# A minibinder against an aromatic patch on a bacterial oxidase-family domain

A tryptophan sat at the heart of this site, forming an aromatic patch with a phenylalanine and a tyrosine, flanked by arginines. The target was a pyridoxamine 5'-phosphate oxidase N-terminal domain-containing protein from the Terrabacteria group, and the binder was a 63-residue minibinder with three helices. All structures and binding outcomes described here were computed, not measured.

Target sequence: MHETRQDFSALQKLLDASRSKAGTHLREVFSDELALTAKEIADRLTGVRVLAVATVTAAGEPLVAPVDGIFYRGHVHFGSSPDSVRLRHLSARPSVSAAYVEGEQFAIVVHGRAVRVGLADPMHRGFRDCLVEVYEPRFGPGWIDRAAASATYFRIEPRRMFGSRLPG

Starting binder sequence: EKSLYDLVAEEAARRGLTISREQIKDIVFAVMRKNYALFGQALPPPRERLVRLAMREVRKAAR

Predicted complex (target, then binder):
Amino acid sequence: MHETRQDFSALQKLLDASRSKAGTHLREVFSDELALTAKEIADRLTGVRVLAVATVTAAGEPLVAPVDGIFYRGHVHFGSSPDSVRLRHLSARPSVSAAYVEGEQFAIVVHGRAVRVGLADPMHRGFRDCLVEVYEPRFGPGWIDRAAASATYFRIEPRRMFGSRLPG
Amino acid sequence: EKSLYDLVAEEAARRGLTISREQIKDIVFAVMRKNYALFGQALPPPRERLVRLAMREVRKAAR
Repeated sequence: MHETRQDFSALQKLLDASRSKAGTHLREVFSDELALTAKEIADRLTGVRVLAVATVTAAGEPLVAPVDGIFYRGHVHFGSSPDSVRLRHLSARPSVSAAYVEGEQFAIVVHGRAVRVGLADPMHRGFRDCLVEVYEPRFGPGWIDRAAASATYFRIEPRRMFGSRLPG
Repeated sequence: EKSLYDLVAEEAARRGLTISREQIKDIVFAVMRKNYALFGQALPPPRERLVRLAMREVRKAAR
């Protein structure tokens, strides 16, 4: 786990603020007792999770695609190939949303803006090392150097975030 | 659990194919990049299918 105490505190403040701004109906259906804490969200997003990621087209329409998501330092991260429609959308319009839904057990949703994360940048060495940790056991050696040369990574800078157990 | 690299390297050795470690790394990455959801291209196929796809490229590259 890479999150600091400050990361969890910031994430919890975001979750609380997002809930306080939510409409009455949402809060009645997904009550405070069902709300996931920052720690519970981080635990549920451990490793690689396939996210539904929504971007905005030039016409202002939503487009959704499945993408590997990695939760690092309290933020959702994901990669895009140079050929992906998602990269083109986010380069022009950084508005992004992502969702992780596990059956009928829980849902986690984040809305915000995509920010590029350069894997060669020393500032992002921690995230680069996280990618090695989660992918090299699966794919083998030399993966990170090749990924850094050919993929664009993003972090979602969150504006609003929600996590809830689903009523069972 | 063995990595995709290990599975491909072991299969190449089992078949007596001569191929370098760097060639296997390149092939594994190319197959993964094309077929794995990491880059939003498609949902990943089962690992057995990824091995088969990689071995087709190994056979082309091996001497």

In the starting model, binder helix 2 lay across the patch. Its F29 and M32 met the target's W143, Y36 met R138 and F139, and E22 and D26 formed salt bridges with R146. The beginning of helix 1 hydrogen-bonded to the target's backbone. Each variant was made from the current lead, initially this starting design, and compared with it.

## Helix 1 and the loop after helix 2

The binder substitution Q41A left predicted binding about the same. This loop glutamine had only grazed the target's S81, and the alanine only grazed P66. The amide apparently contributed little here, and the starting design remained the current lead.

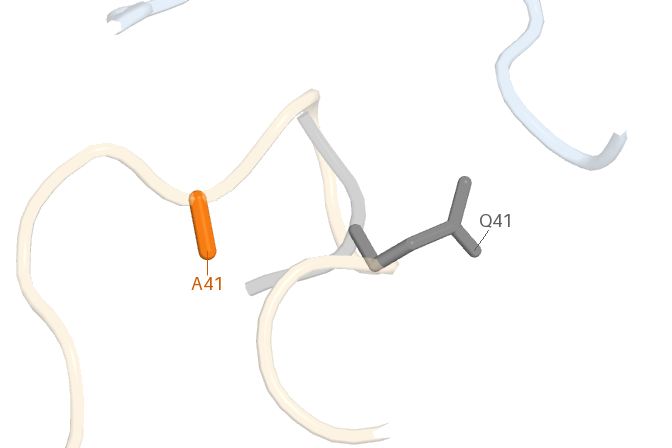
Q41A, with the old binder laid onto the new pose, the old side chain gray and the new one orange; target residues, blue in close-ups, were too distant to draw. In every panel, a dashed line is a polar contact in that particular model; only those that persist from model to model count as bonds in the text.

With L4F, the binder was predicted to bind about as tightly as before. In helix 1, both residues hydrogen-bonded to the backbone of the target's R138 through their own main chain, which may explain the tolerance. Binder F39 gained contacts with the target's G79 and Y153 to no evident benefit, and leucine was kept.

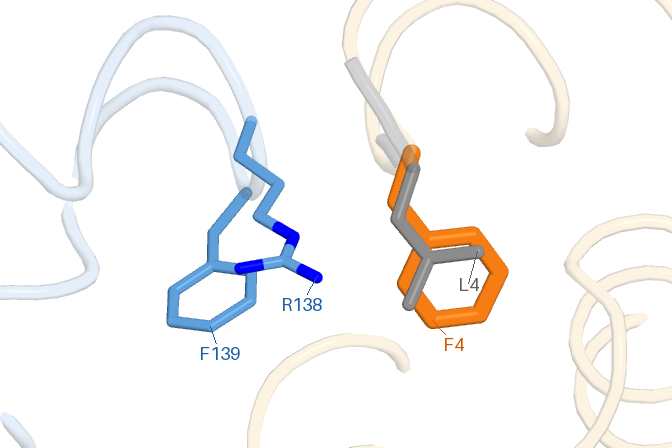
L4F beside the target's R138 and F139.

L43M made no appreciable difference to predicted binding. Neither side chain at this loop position stayed in contact with the target. The neighboring A42 settled against the target's V50 and P66, but the variant did not replace the current lead.

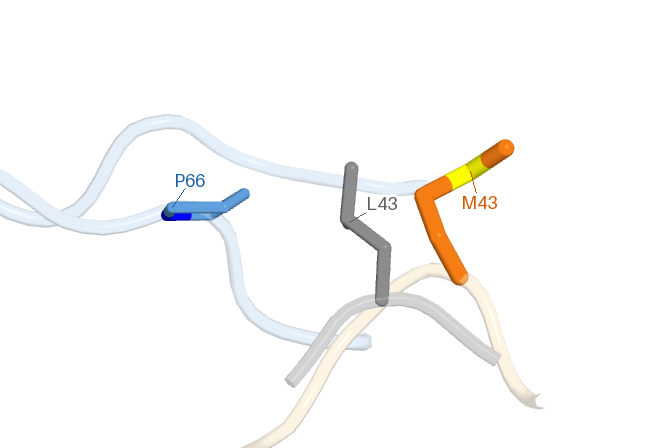
L43M with the target's P66.

## Helices 2 and 3 opposite the target's R138 and F139

The M32Y variant was predicted to bind more tightly. Methionine in helix 2 had rested against the target's F139 and W143; tyrosine kept those partners and also reached Y135, while binder V28 came against F139. A broad, rigid ring probably filled this aromatic surface better than a flexible chain did. M32Y became the current lead.

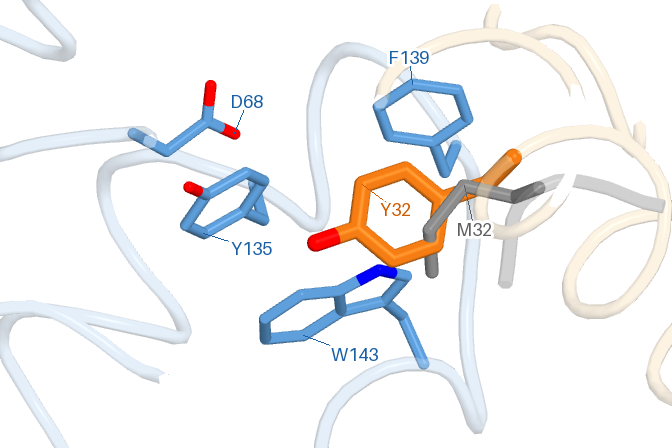
M32Y among the target's D68, Y135, F139 and W143.

R47D gave a binder predicted to bind far more weakly. This helix 3 arginine had hydrogen-bonded to the backbone of the target's R138 in the starting design, but only brushed that residue in the current lead. Aspartate made no lasting contact, and the pose shifted. Binder L43 gained contacts with Y135 and R138, but L4 left F139, and Y36 lost its contact with D68 and its hydrogen bond to R138. The cost may have come from this wider rearrangement, and arginine stayed.

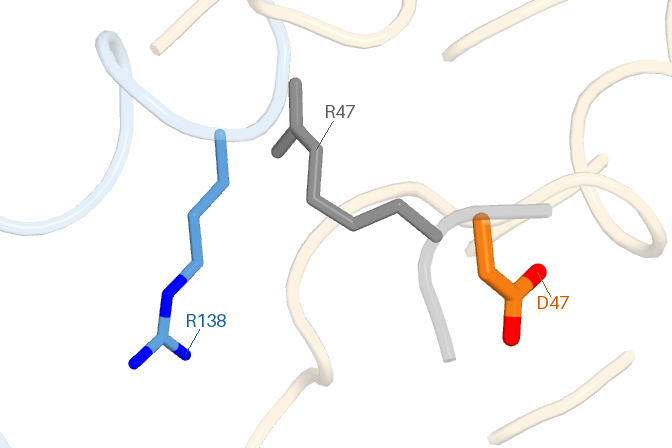
R47D near the target's R138.

Y36Q was predicted to weaken binding greatly and was dropped. The helix 2 tyrosine had lain against the target's D68, R138 and F139 and hydrogen-bonded to R138. Glutamine offered only a hydrogen bond to D68, with which binder Y32 now also bonded. These polar links apparently could not replace a ring fitted against the arginine and phenylalanine.

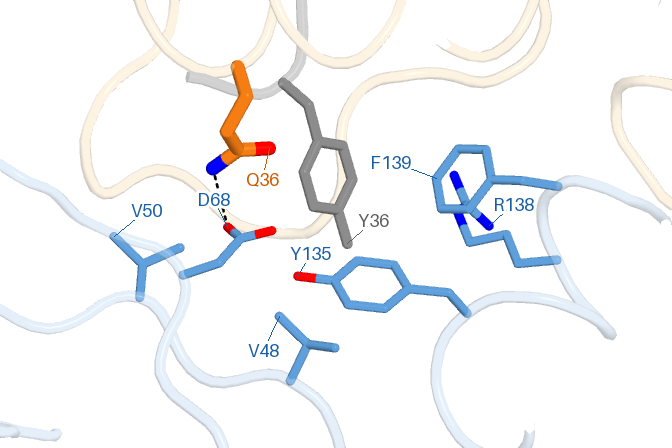
Y36Q with target residues including D68, Y135, R138 and F139.

## Helix 2 along the target's R146

The binder carrying K25G was predicted to bind much more weakly. Lysine had stretched along the target's P141 and R146, whereas the glycine variant could not be placed reliably. Lysine's long carbon chain can serve as a nonpolar surface, and glycine both removes that surface and tends to destabilize helices. Either effect could have mattered, and K25 was retained.

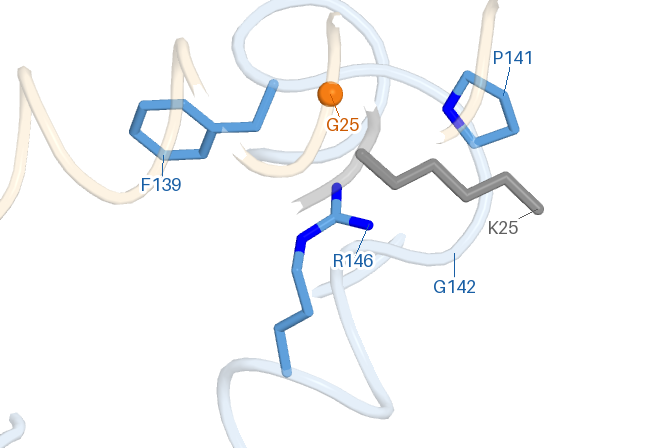
K25G opposite the target's F139, P141, G142 and R146.

For F29Y, the prediction was far weaker binding. Phenylalanine had nestled among the target's W143, R146 and A147, but with tyrosine no dependable arrangement emerged. Since the only addition was a hydroxyl, the ring tip may have lacked room or a partner for a polar group. The current lead was unchanged.

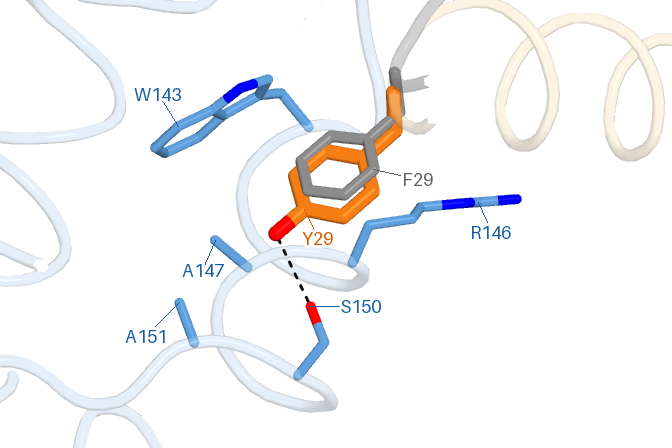
F29Y with the target's W143, R146, A147, S150 and A151.

## Around the target's segment from Y135 to W143

R47E was predicted to bind more weakly and was set aside. The arginine's glancing contact with the target's R138 disappeared, and glutamate found no stable partner. An acid might seem a natural match for a nearby arginine, yet neither glutamate nor aspartate formed a salt bridge from here. The contacts did not explain this loss.

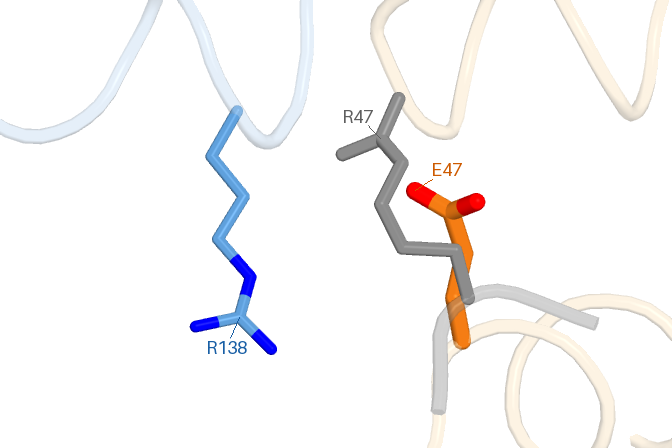
R47E near the target's R138.

Y32W led to weaker predicted binding. In helix 2, tryptophan still met the target's F139 and W143 but no longer reached Y135, and binder Y36 lost its hydrogen bond to R138. The larger ring probably fitted less well and disturbed its neighbor one helical turn away. Tyrosine was kept.

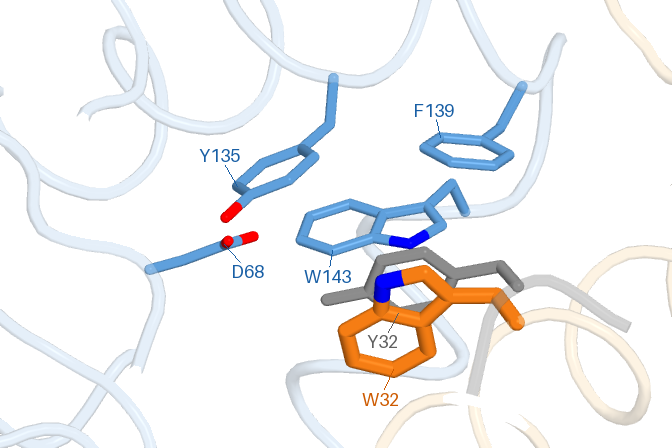
Y32W among the target's D68, Y135, F139 and W143.

The Y5M variant was predicted to bind far more weakly. In helix 1, tyrosine had leaned on the target's P141 while its main chain hydrogen-bonded to that of F139. With methionine, the binder's placement was uncertain. Aromatic rings stack well on proline, so the tyrosine may have steadied this end of the interface. It stayed in the current lead.

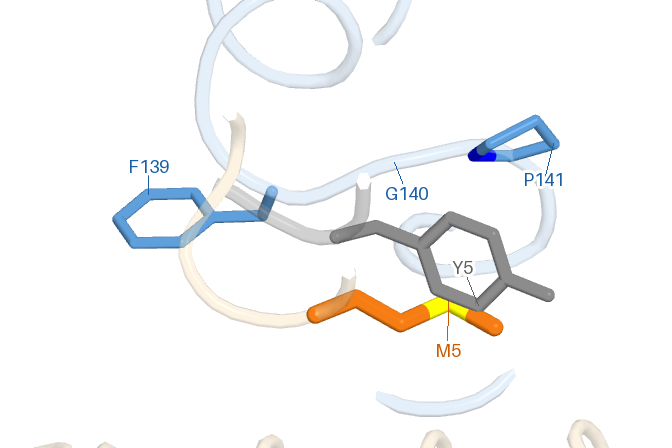
Y5M beside the target's F139, G140 and P141.

## The connecting loop and helix 3

With L38P, the binder was predicted to bind far more tightly. This loop leucine had touched the target's Y135 and W143 in the starting design but had no persistent contact in the current lead, and proline merely skimmed P66. The larger changes lay nearby. Binder Y36 exchanged its packing against the target's D68 for a hydrogen bond, the Q41 backbone also bonded to D68, and A42 met V50, while V28 left F139.

Proline restricts backbone rotation, so it plausibly held the loop in a shape suited to the target's strands. The design carrying M32Y+L38P became the current lead.

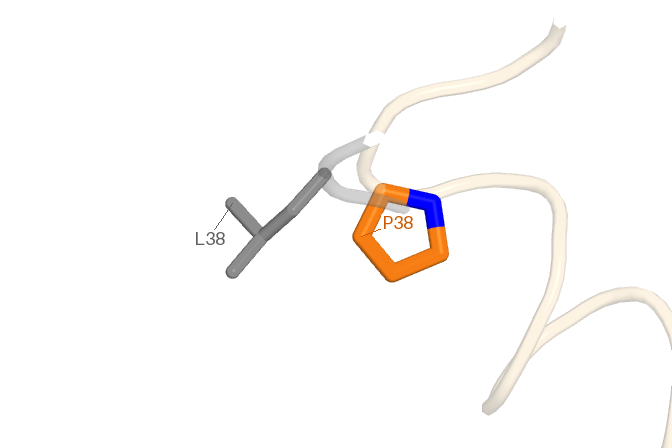
L38P, with the old binder laid onto the new pose and no target residue near enough to draw.

Predicted binding was essentially unchanged by R49K. Neither residue at this helix 3 position engaged the target consistently, and the positive charge was conserved. Binder Q41 picked up a contact with the target's R138, but the substitution was not carried forward.

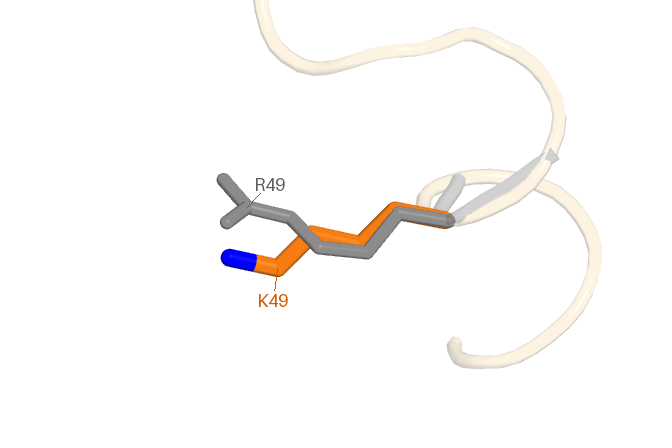
R49K, with no target residue near enough to draw.

## The aromatic face of helix 2

F29V was predicted to bind much more weakly and was discarded. The phenylalanine had sat against the target's W143, R146 and A147, and the valine variant had no trustworthy pose. Valine is nonpolar, but it is short, and its branched shape suits helices poorly. Hydrophobicity alone seemed insufficient here.

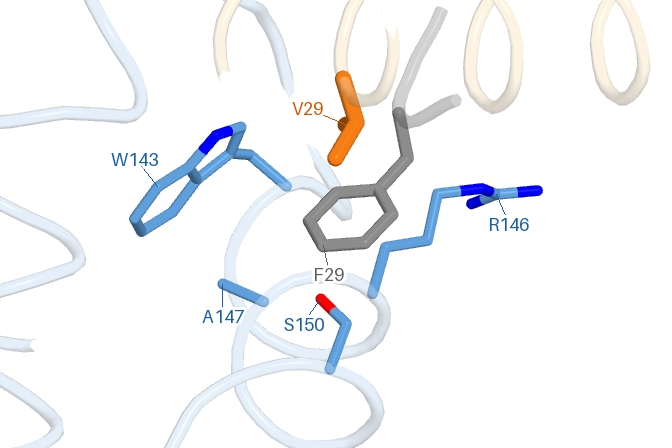
F29V with the target's W143, R146, A147 and S150.

Y36D produced a large drop in predicted binding. In the current lead, tyrosine hydrogen-bonded to the target's D68 and pressed against Y135, R138 and F139; with aspartate, the complex could not be modelled with confidence. As with glutamine, losing the ring was the likely cause, and a negative charge near D68 may have added repulsion. Y36 was retained.

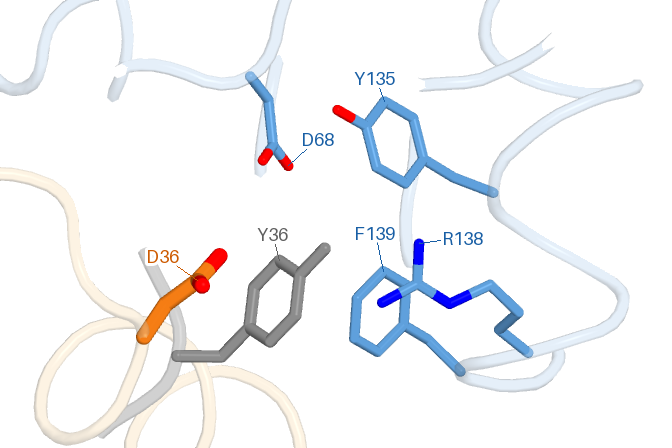
Y36D among the target's D68, Y135, R138 and F139.

The F29Q variant was predicted to bind far more weakly and was not adopted. A flexible, polar side chain replaced the ring that had met the target's W143, R146 and A147, and no clear binding position resulted. Together with tyrosine and valine, this suggested that the site needed both the shape and the nonpolar character of phenylalanine.

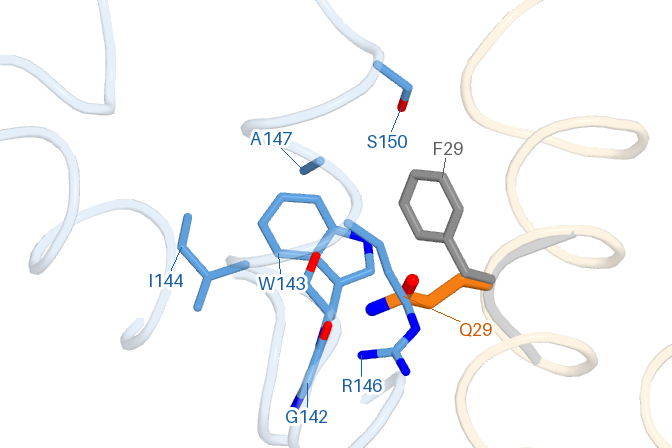
F29Q laid onto the earlier design's pose, with target residues including W143, R146, A147 and S150.

Y32Q gave much weaker predicted binding, leaving the current lead in place. Tyrosine, which by now contacted the target's F139 and W143 but not Y135, gave way to a glutamine that reached only F139. Binder Y36 also lost the target's Y135, Q41 lost V48, and A42 lost V50. Since methionine, tryptophan and glutamine all fared worse, a ring of tyrosine's size probably best covered the patch while supporting its neighbors.

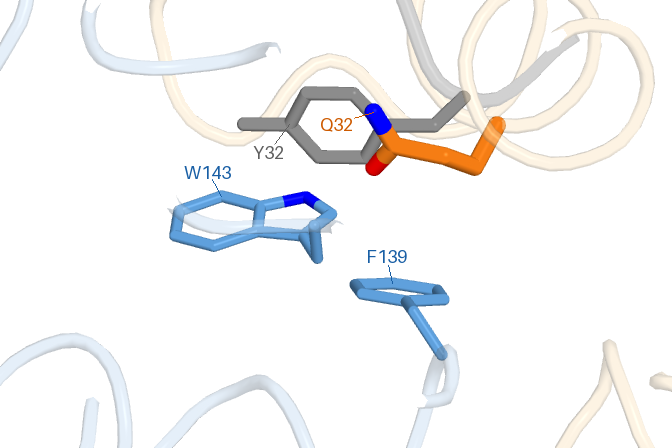
Y32Q beside the target's F139 and W143.

## The whole interface

The best design overall carried M32Y+L38P. It was predicted to bind far more tightly than the starting design, and its interface was modelled with confidence.

Final binder sequence: EKSLYDLVAEEAARRGLTISREQIKDIVFAVYRKNYAPFGQALPPPRERLVRLAMREVRKAAR

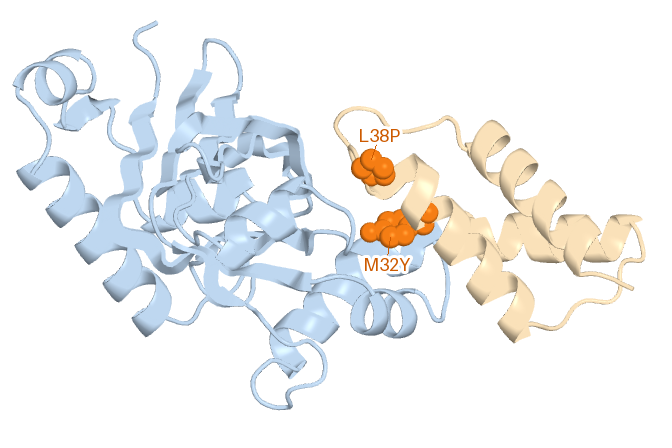
The final complex, with the target pale blue, the binder pale orange and the side chains changed by M32Y+L38P as orange spheres.

Against this target, the predictions favored a row of aromatic side chains on binder helix 2. Position 29 called for phenylalanine against the target's W143, R146 and A147. Position 32 did best with tyrosine over F139 and W143, and position 36 with a tyrosine that combined ring packing with a hydrogen bond to D68. In the following loop they favored proline at 38, probably for the backbone shape it imposed.

Around this core, the predictions favored keeping binder Y5 on the target's P141, K25 along P141 and R146, and arginine at 47. Binder E22 and D26 paired with the target's R146, and binder R33 with D83, although no variant tested these salt bridges. Binder positions 4, 41, 43 and 49 each tolerated the one substitution tried.

The changes to avoid, as predicted, were small or polar non-aromatic replacements for the helix 2 rings, an added hydroxyl at 29, tryptophan at 32, methionine at 5, glycine at 25 and an acid at 47.